# Tuning a nanobody against a DUF952 protein

The target is a DUF952 domain-containing protein from Alphaproteobacteria: MRTIYKICDAAAWRDAERAAVYRGSADDARDGFIHFSTAPQLAGTLARHYAGKADLKLIAVDAAALGDRLRWEPSRGGELFPHLYGELPISAVTGVHDLATRPDGSHLVPELAP

The starting binder is a 119-residue nanobody: QVQLVESGGGLVQAGGSLRLSCGASGTTSNIRPMGWYRQASGKQRELVASIYRSGNTYYADSVKGRFTISRDNAKNTVYLQMNSLKPEDTAVYYCKAISATVTTLEDYWGQGTQVTVSS

Modelled complex:
């Protein structure tokens, strides 16, 4: 029902596909959970953390497939963000998109489910 | 198994300061975020501040600028420095920790410590 999104390096995603599981970024490992965004949160996440970065994938995930390990916790701005306390099985992925960059380094976000 | 013990509560005059501590013991290597919640009489428990292992923090709007959360990962201890206290800060303050392994995900709560701010 509700789709959440992970932004990750294309190389990291290729590794995850081979392993059938995505274990998160270095930042995720430091916090102890995988950081996700909702569709409305993506523009802010990209601007704050990914400006100018190329070769990114946008990974769509069914939040319901993640069960109780997905927690909605306040973060920057007091807004709730989805945090997965565990690994992301590839079987929960509903789509994979390339994030194209504009000449100014910003990203073209594809049309996303709400 | 994780046990959380709060300390530092008490009675203080409006405008005063208190520093709360929450020590974690037991199997602490799997503790991820820690935070402080409070519950005023007759109200729902609310999140006050949280801190992640990275040091990133969140504050409720009602305490932003007055309260500071900090964490000593080596001691598994979280602190809440409360300045410029107001009567509306009166509540029982609870420490919370989330512990996660490959097979488990558990919330742990302390027993609470009373903070009373007199006018």
């Amino acid at each position: 029902m509700r789709t959440i999104y992970k932004i990750c390096d294309a190389a990291a995603w290729r590794d995850a596909e081979r392993a059938a599981v995505y274990r998160g970024s270095a930042d995720d490992a430091r916090d102890g959970f995988i950081h996700f965004s909702t569709a409305p949160q993506l523009a802010g996440t990209l601007a704050r953390h990914y400006a100018g970065k190329a070769d990114l994938k946008l990974i769509a995930v069914d939040a319901a497939a993640l069960g109780d390990r997905l927690r909605w916790e306040p973060s920057r701005g007091g807004e709730l963000f989805p945090h997965l306390y565990g690994e992301l099985p590839i079987s929960a992925v509903t789509g994979v998109h390339d994030l194209a960059t504009r000449p100014d380094g910003s990203h073209l976000v594809p049309e996303l489910a709400p | 198994q994780v046990q959380l013990v709060e300390s530092g509560g008490g009675l203080v005059q409006a405008g005063g300061s208190l520093r709360l501590s929450c020590g974690a013991s037991g199997t602490t290597s799997n503790i991820r975020p820690m935070g402080w919640y409070r519950q005023a009489s007759g109200k729902q428990r609310e999140l006050v501040a949280s801190i992640y292992r990275s040091g990133n923090t969140y504050y409720a709007d009602s305490v932003k600028g007055r309260f500071t959360i900090s964490r000593d990962n080596a001691k598994n201890t979280v602190y809440l420095q409360m300045n410029s206290l107001k009567p509306e800060d009166t509540a029982v303050y609870y420490c919370k920790a989330i512990s996660a392994t490959v097979t488990t995900l558990e919330d742990y709560w302390g027993q609470g410590t009373q903070v009373t701010v007199s006018s």

Numbering runs sequentially along each chain and follows no antibody scheme. The site combines a helical turn of the target (Ala29 to Asp31), loop residues including Gly32, Phe33, Arg69 and Tyr85, and strand residues including Arg71, Glu73, Pro74 and His83. At the start, the binder's CDR1 lies against target Gly32 and Tyr85, its CDR2 reaches from the helical turn to Pro74, and its CDR3 meets Arg69, Arg71 and Tyr85.

All structures and binding outcomes here are computed predictions, with no experimental measurement behind them. Each design is made from the running best and compared with it.

## Design 1: R32K

When it comes to R32K, predicted binding to the target gets better. In CDR1, the binder's Arg32 rests against target Gly32 and Tyr85 and hydrogen bonds to the Gly32 backbone. Lysine keeps the positive charge and the packing but gives up the hydrogen bond. The contacts do not explain the gain, though the slimmer tip of lysine may be easier to accommodate. R32K enters the running best.

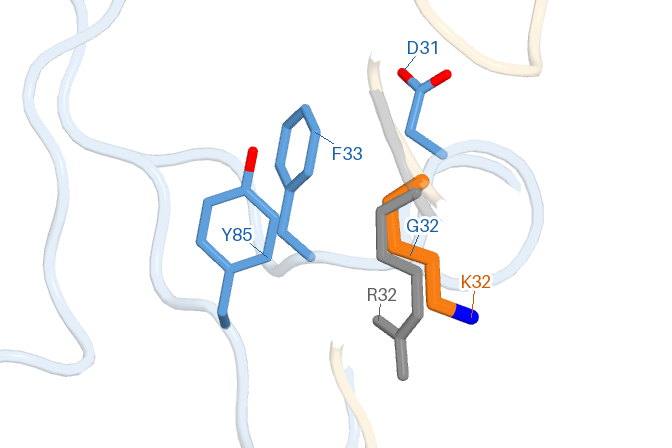
R32K, with the old side chain in gray, the new one in orange, and target Asp31, Gly32, Phe33 and Tyr85 in blue. These views use one predicted model apiece and draw its polar contacts as dashes; the text counts only contacts that most of the models share.

## Design 2: A100G

With A100G, the binder's predicted hold on the target loosens sharply. Ala100 in CDR3 sets its methyl group against target Tyr85, and with glycine there the binder can no longer be placed reliably. Glycine removes that small nonpolar surface and makes the backbone more flexible, and either effect could be responsible. The running best keeps alanine.

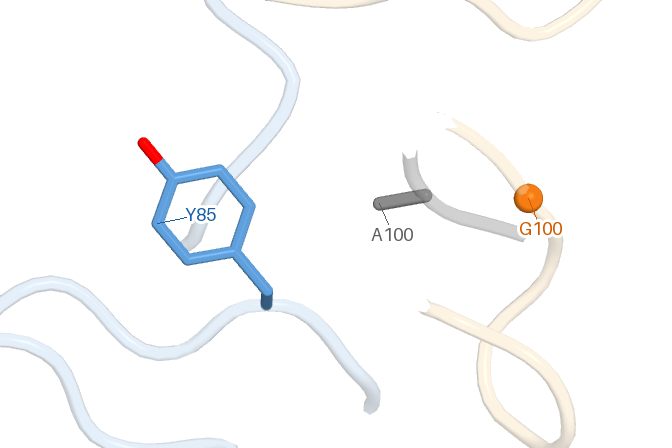
A100G beside target Tyr85.

## Design 3: I98T

I98T is expected to strengthen the complex with the target. The binder's Ile98, in CDR3, leans on target Tyr85, whereas threonine forms a hydrogen bond to target Arg71. Both side chains branch close to the backbone, but threonine carries a hydroxyl, which plausibly suits a spot next to a charged group. I98T is carried forward.

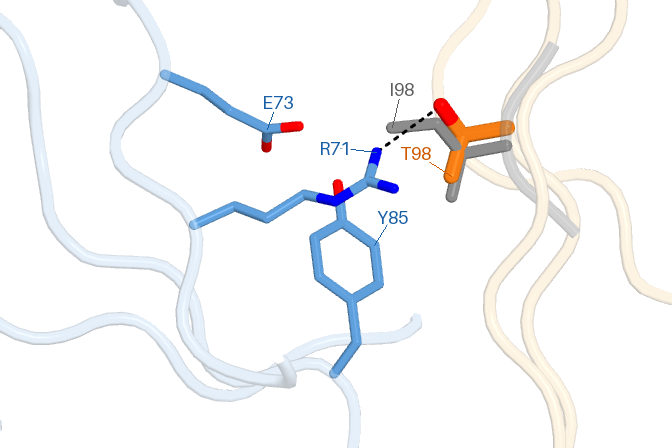
I98T with target Arg71, Glu73 and Tyr85.

## Design 4: P33R, Y52I, T104V and L105A

When P33R, Y52I, T104V and L105A are made together, predicted binding improves. In CDR1, Pro33 only lies against target Tyr85. Arginine reaches target Glu73, packing against it and forming a salt bridge, and also hydrogen bonds to target His83 and Tyr85. In CDR2, Tyr52 contacts target Phe33 and His83 and hydrogen bonds to the Pro74 backbone. The smaller isoleucine settles against target Asp31 and Phe33 instead.

CDR3 gives up some contacts. Val104 only grazes target Arg69, where Thr104 makes a backbone hydrogen bond, and binder Thr101 loses a similar bond. Ala105 keeps the contact of Leu105 with Arg69, but not those with target Arg71 and Tyr85. Meanwhile, binder Thr98 gains packing with Tyr85, and binder Ser54 trades a backbone hydrogen bond with target Asp31 for one with Arg30.

The new arginine network is an appealing explanation, but this design cannot assign credit to one mutation. All four join the running best.

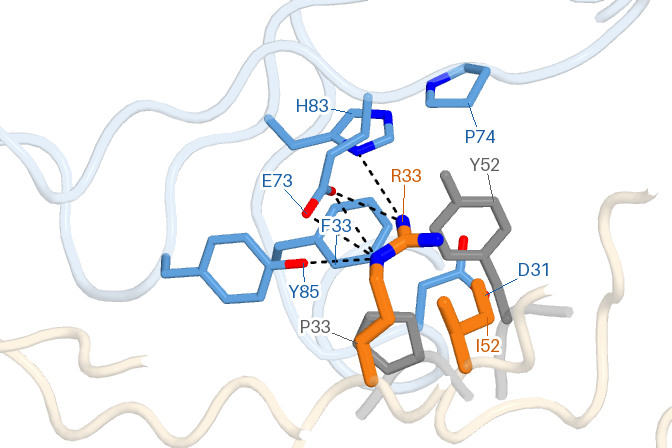
Y52I and P33R among target Asp31, Phe33, Glu73, Pro74, His83 and Tyr85.

## Design 5: N56S

With N56S, the modelled hold on the target is essentially unchanged. Asn56 in CDR2 only brushes target Asp31, and serine makes no lasting contact. Exchanging small polar residues at the rim seems to matter little, and the running best stays as it is.

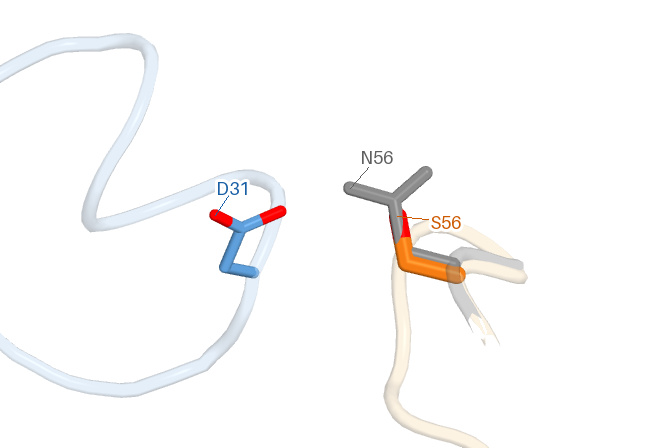
N56S near target Asp31.

## Design 6: R33L

R33L is expected to weaken the complex greatly. Leucine touches target Glu73 and Pro74, but it cannot reproduce the arginine's salt bridge to Glu73 or its hydrogen bonds to target His83 and Tyr85. The binder also shifts: its Lys32 leaves target Gly32 and Tyr85, and its framework Leu47 leaves Pro74. New contacts from binder Asn56 and Tyr58 apparently do not compensate. This suggests that Arg33 helps fix the whole binder's position, and the running best retains it.

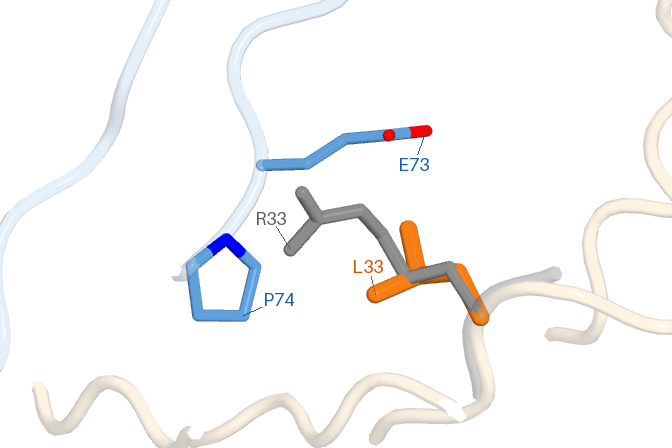
R33L with target Glu73 and Pro74, the old binder laid onto the new pose.

## Design 7: R33Y

As for R33Y, predicted binding gets much worse. Tyrosine is large and able to donate a hydrogen bond, yet it merely lies against target Glu73, with none of the arginine's polar bonds. Taken with the leucine result, this implies that bulk is insufficient and that the site favors a positive group able to bond in several directions. Arg33 stays.

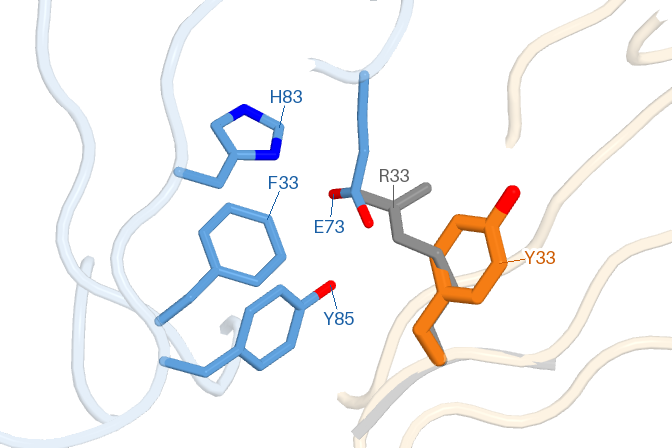
R33Y with target Phe33, Glu73, His83 and Tyr85.

## Design 8: Y58D

With Y58D, the predicted hold loosens. Tyr58 in CDR2 covers target Pro74 and Gly78, while aspartate reaches only Pro74. Aromatic rings pair well with proline, and a short, charged side chain is probably a poor substitute. Binder Ala105 gains a backbone hydrogen bond to target Arg71, but the mutation is not kept.

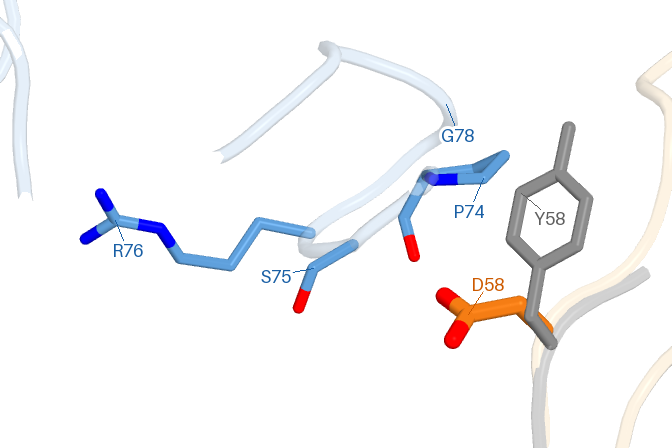
Y58D beside target Pro74, Ser75, Arg76 and Gly78.

## Design 9: I52L, S54D, T103W and D107F

The combination of I52L, S54D, T103W and D107F is expected to weaken the complex severely. No dependable binding arrangement emerges, so only the old contacts offer clues. In CDR2, Ile52 fits against target Asp31 and Phe33, and Ser54 hydrogen bonds to Asp31, which an aspartate would tend to repel. In CDR3, tryptophan adds bulk where Thr103 skims target Arg69, and phenylalanine cannot keep the salt bridge from Asp107 to target Arg71. Any of these could contribute, and none is adopted.

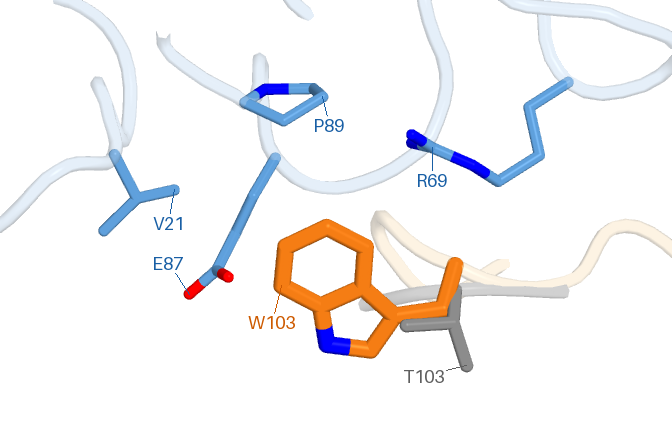
T103W near target Val21, Arg69, Glu87 and Pro89, the variant laid onto the earlier design's pose.

## Design 10: R53I, N56S, V102T and E106A

Turning to R53I, N56S, V102T and E106A, predicted binding gets better. In the running best, Arg53 of CDR2 rests on target Asp31, while isoleucine spreads across Arg30, Asp31 and Gly32. It may fit this turn more closely, and it removes a positive charge near target Arg30.

In CDR3, Thr102 keeps the packing and backbone hydrogen bond that Val102 has with target Glu87, but loses the backbone bond to Arg69. Binder residue 106 hardly reaches target Arg71 as either glutamate or alanine. Ser56 again has no lasting contact, and its earlier neutral result suggests the gain lies among the other three mutations. All four are carried forward.

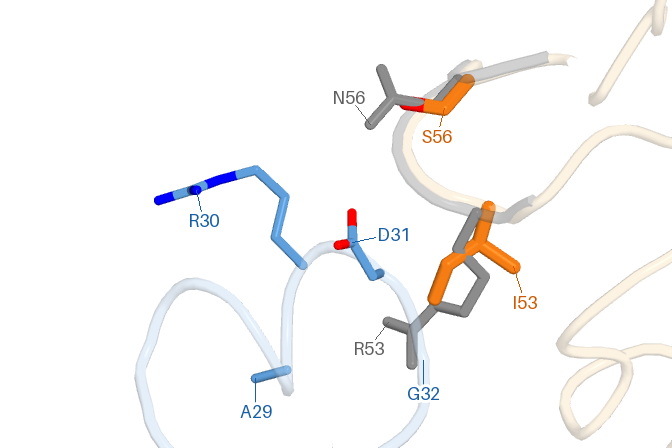
R53I and N56S with target Ala29, Arg30, Asp31 and Gly32.

## Design 11: I52Y

With I52Y, which restores the starting residue, the modelled hold loosens markedly. Tyrosine keeps the isoleucine's contact with target Phe33 but loses Asp31. Its neighbors suffer too: binder Arg33 loses its hydrogen bond to target Tyr85, Lys32 leaves target Gly32, and Ile53 leaves target Arg30. A ring that fits alongside the original Pro33 may be too bulky alongside arginine, a reminder that a mutation's effect can depend on its surroundings. The running best keeps Ile52.

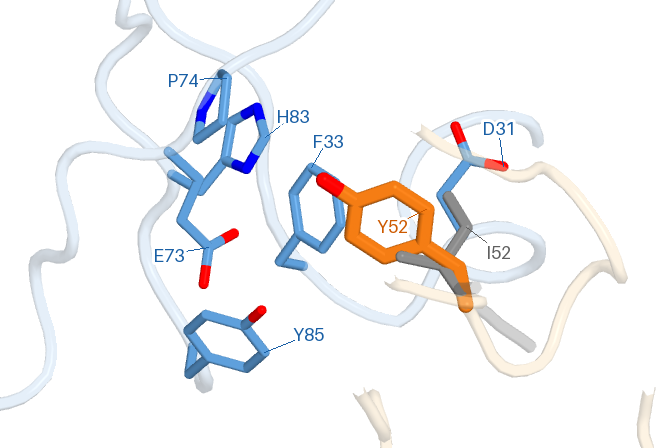
I52Y among target Asp31, Phe33, Glu73, Pro74, His83 and Tyr85.

## Design 12: S54G, Y58I, A100V and D107P

Together, S54G, Y58I, A100V and D107P are expected to weaken the complex greatly. The binder's placement becomes uncertain. Glycine lacks the hydroxyl that Ser54 offers target Asp31, isoleucine replaces the ring against target Pro74, valine enlarges the residue against target Tyr85, and proline removes the charge facing target Arg71. Their separate effects cannot be untangled, and the running best is unchanged.

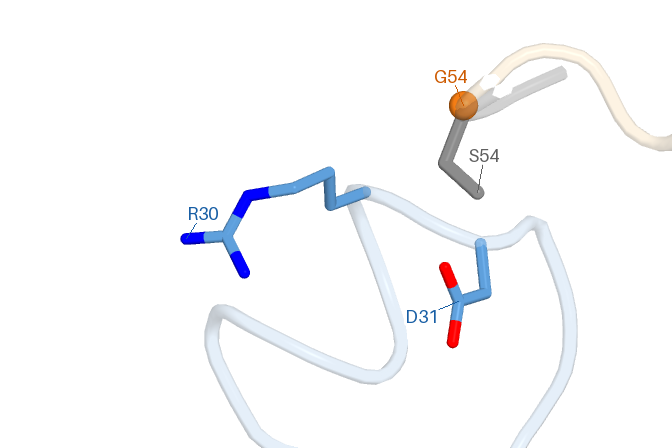
S54G near target Arg30 and Asp31, the variant laid onto the earlier design's pose.

## Design 13: A100G

When A100G is tried on the current running best, predicted binding gets worse. This time the binder can be placed, and glycine makes only faint contact with target Tyr85, where alanine packs against it. Losses in two different backgrounds support the idea that this methyl group is useful. Ala100 remains.

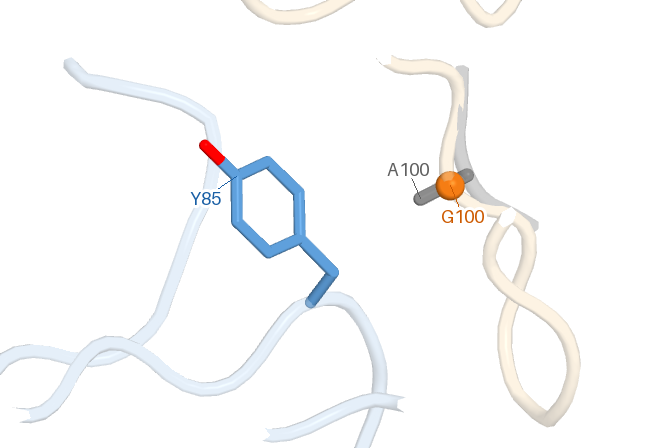
A100G next to target Tyr85.

## Design 14: Y58F, T102M, V104I and D107Y

With Y58F, T102M, V104I and D107Y, the predicted hold loosens drastically. The binder adopts a different pose, giving up the contacts of its Tyr58 with target Pro74, Thr102 with Glu87, Val104 (a faint one) with Arg69, and Asp107 with Arg71.

Phe58 now meets target Arg18, Met102 grazes target Asp98, and Ile104 meets target His97. Tyr107 hydrogen bonds to target Trp13, Glu17 and Thr94 and nestles against Ile90, Val93 and Val96. Plentiful contacts on another surface need not mean a better design, and these mutations are dropped.

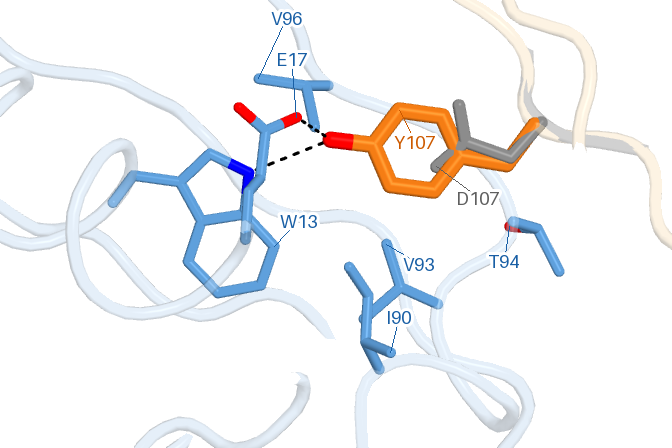
D107Y with target Trp13, Glu17, Ile90, Val93, Thr94 and Val96, the old binder laid onto the new pose.

## Design 15: K32H, T102N, T103E and D107N

The set K32H, T102N, T103E and D107N is expected to leave the complex far weaker. No trustworthy pose is found. In the running best, Lys32 lies against target Gly32 and Tyr85, Thr102 and Thr103 make backbone hydrogen bonds with target Glu87 and Arg69 respectively, and Asp107 pairs with target Arg71. Asparagine resembles aspartate in shape but lacks its charge, making it one suspect among the four. None is carried forward.

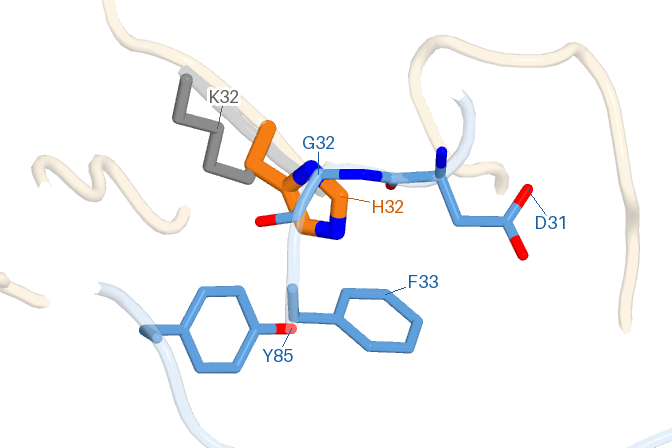
K32H near target Asp31, Gly32, Phe33 and Tyr85, the variant laid onto the earlier design's pose.

## Design 16: D107E

In the case of D107E, predicted binding gets worse. Glutamate preserves the salt bridge to target Arg71 and even adds packing against it, so the contacts do not account for the loss. The longer side chain may cost more to hold in place. The running best keeps Asp107.

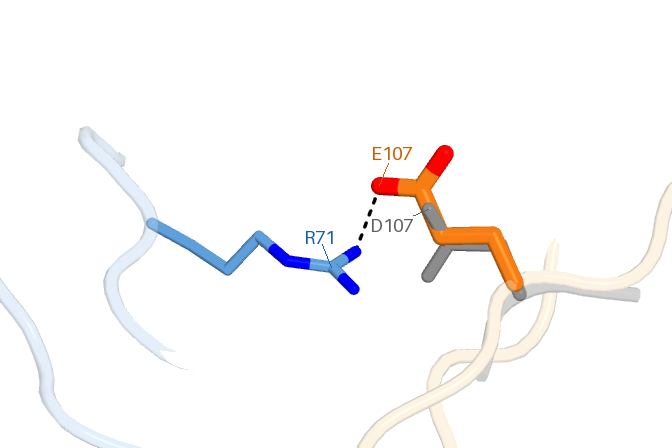
D107E facing target Arg71.

## Design 17: A106S

With A106S, the predicted hold stays about the same. Alanine and serine at this CDR3 position both make only marginal contact with target Arg71, so the hydroxyl appears to add little. The running best keeps alanine.

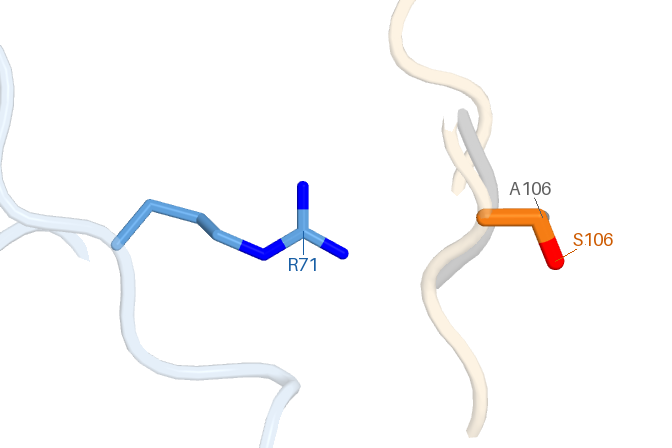
A106S near target Arg71.

## The best design

Design 10 is the best overall, and it is predicted to bind far better than the start, with a confidently modelled interface. It carries R32K, P33R, Y52I, R53I, N56S, I98T, V102T, T104V, L105A and E106A.

Its sequence is: QVQLVESGGGLVQAGGSLRLSCGASGTTSNIKRMGWYRQASGKQRELVASIIISGSTYYADSVKGRFTISRDNAKNTVYLQMNSLKPEDTAVYYCKATSATTTVAADYWGQGTQVTVSS

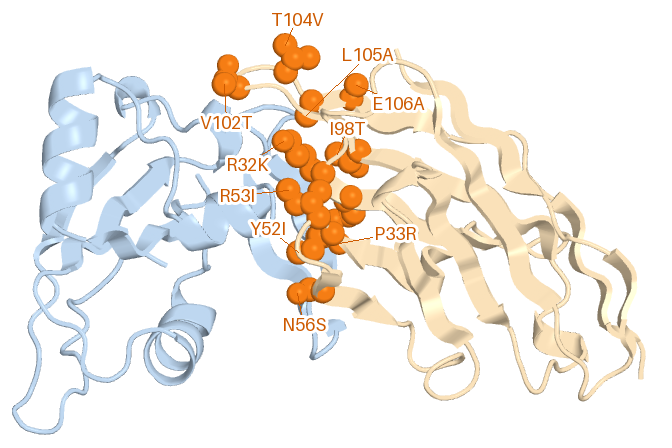
The whole final complex, with the target in pale blue, the binder in pale orange, and side chains that differ from the start as orange spheres.

## What this target wants from a binder

The predictions favor arginine at binder position 33, where it links target Glu73, His83 and Tyr85. Around Tyr85 they also favor the binder's Lys32, Thr98 and Ala100.

In CDR2, the favored arrangement is a compact isoleucine at 52 against target Asp31 and Phe33, and tyrosine at 58 against target Pro74, which framework Leu47 also contacts. Binder Ile53 and Ser54 cover the helical turn, although neither is tested alone. In CDR3, the predictions favor a short acidic residue at 107 facing target Arg71, while binder residues 102 and 103 make backbone bonds with target Glu87 and Arg69. Binder positions 56 and 106 appear tolerant of the small exchanges tried.

The predictions argue against leucine or tyrosine at 33, tyrosine at 52 once Arg33 is present, aspartate at 58, glycine at 100 and glutamate at 107. Every design that removes the charge at 107 is also predicted to bind far worse, though each carries other mutations that may share the blame.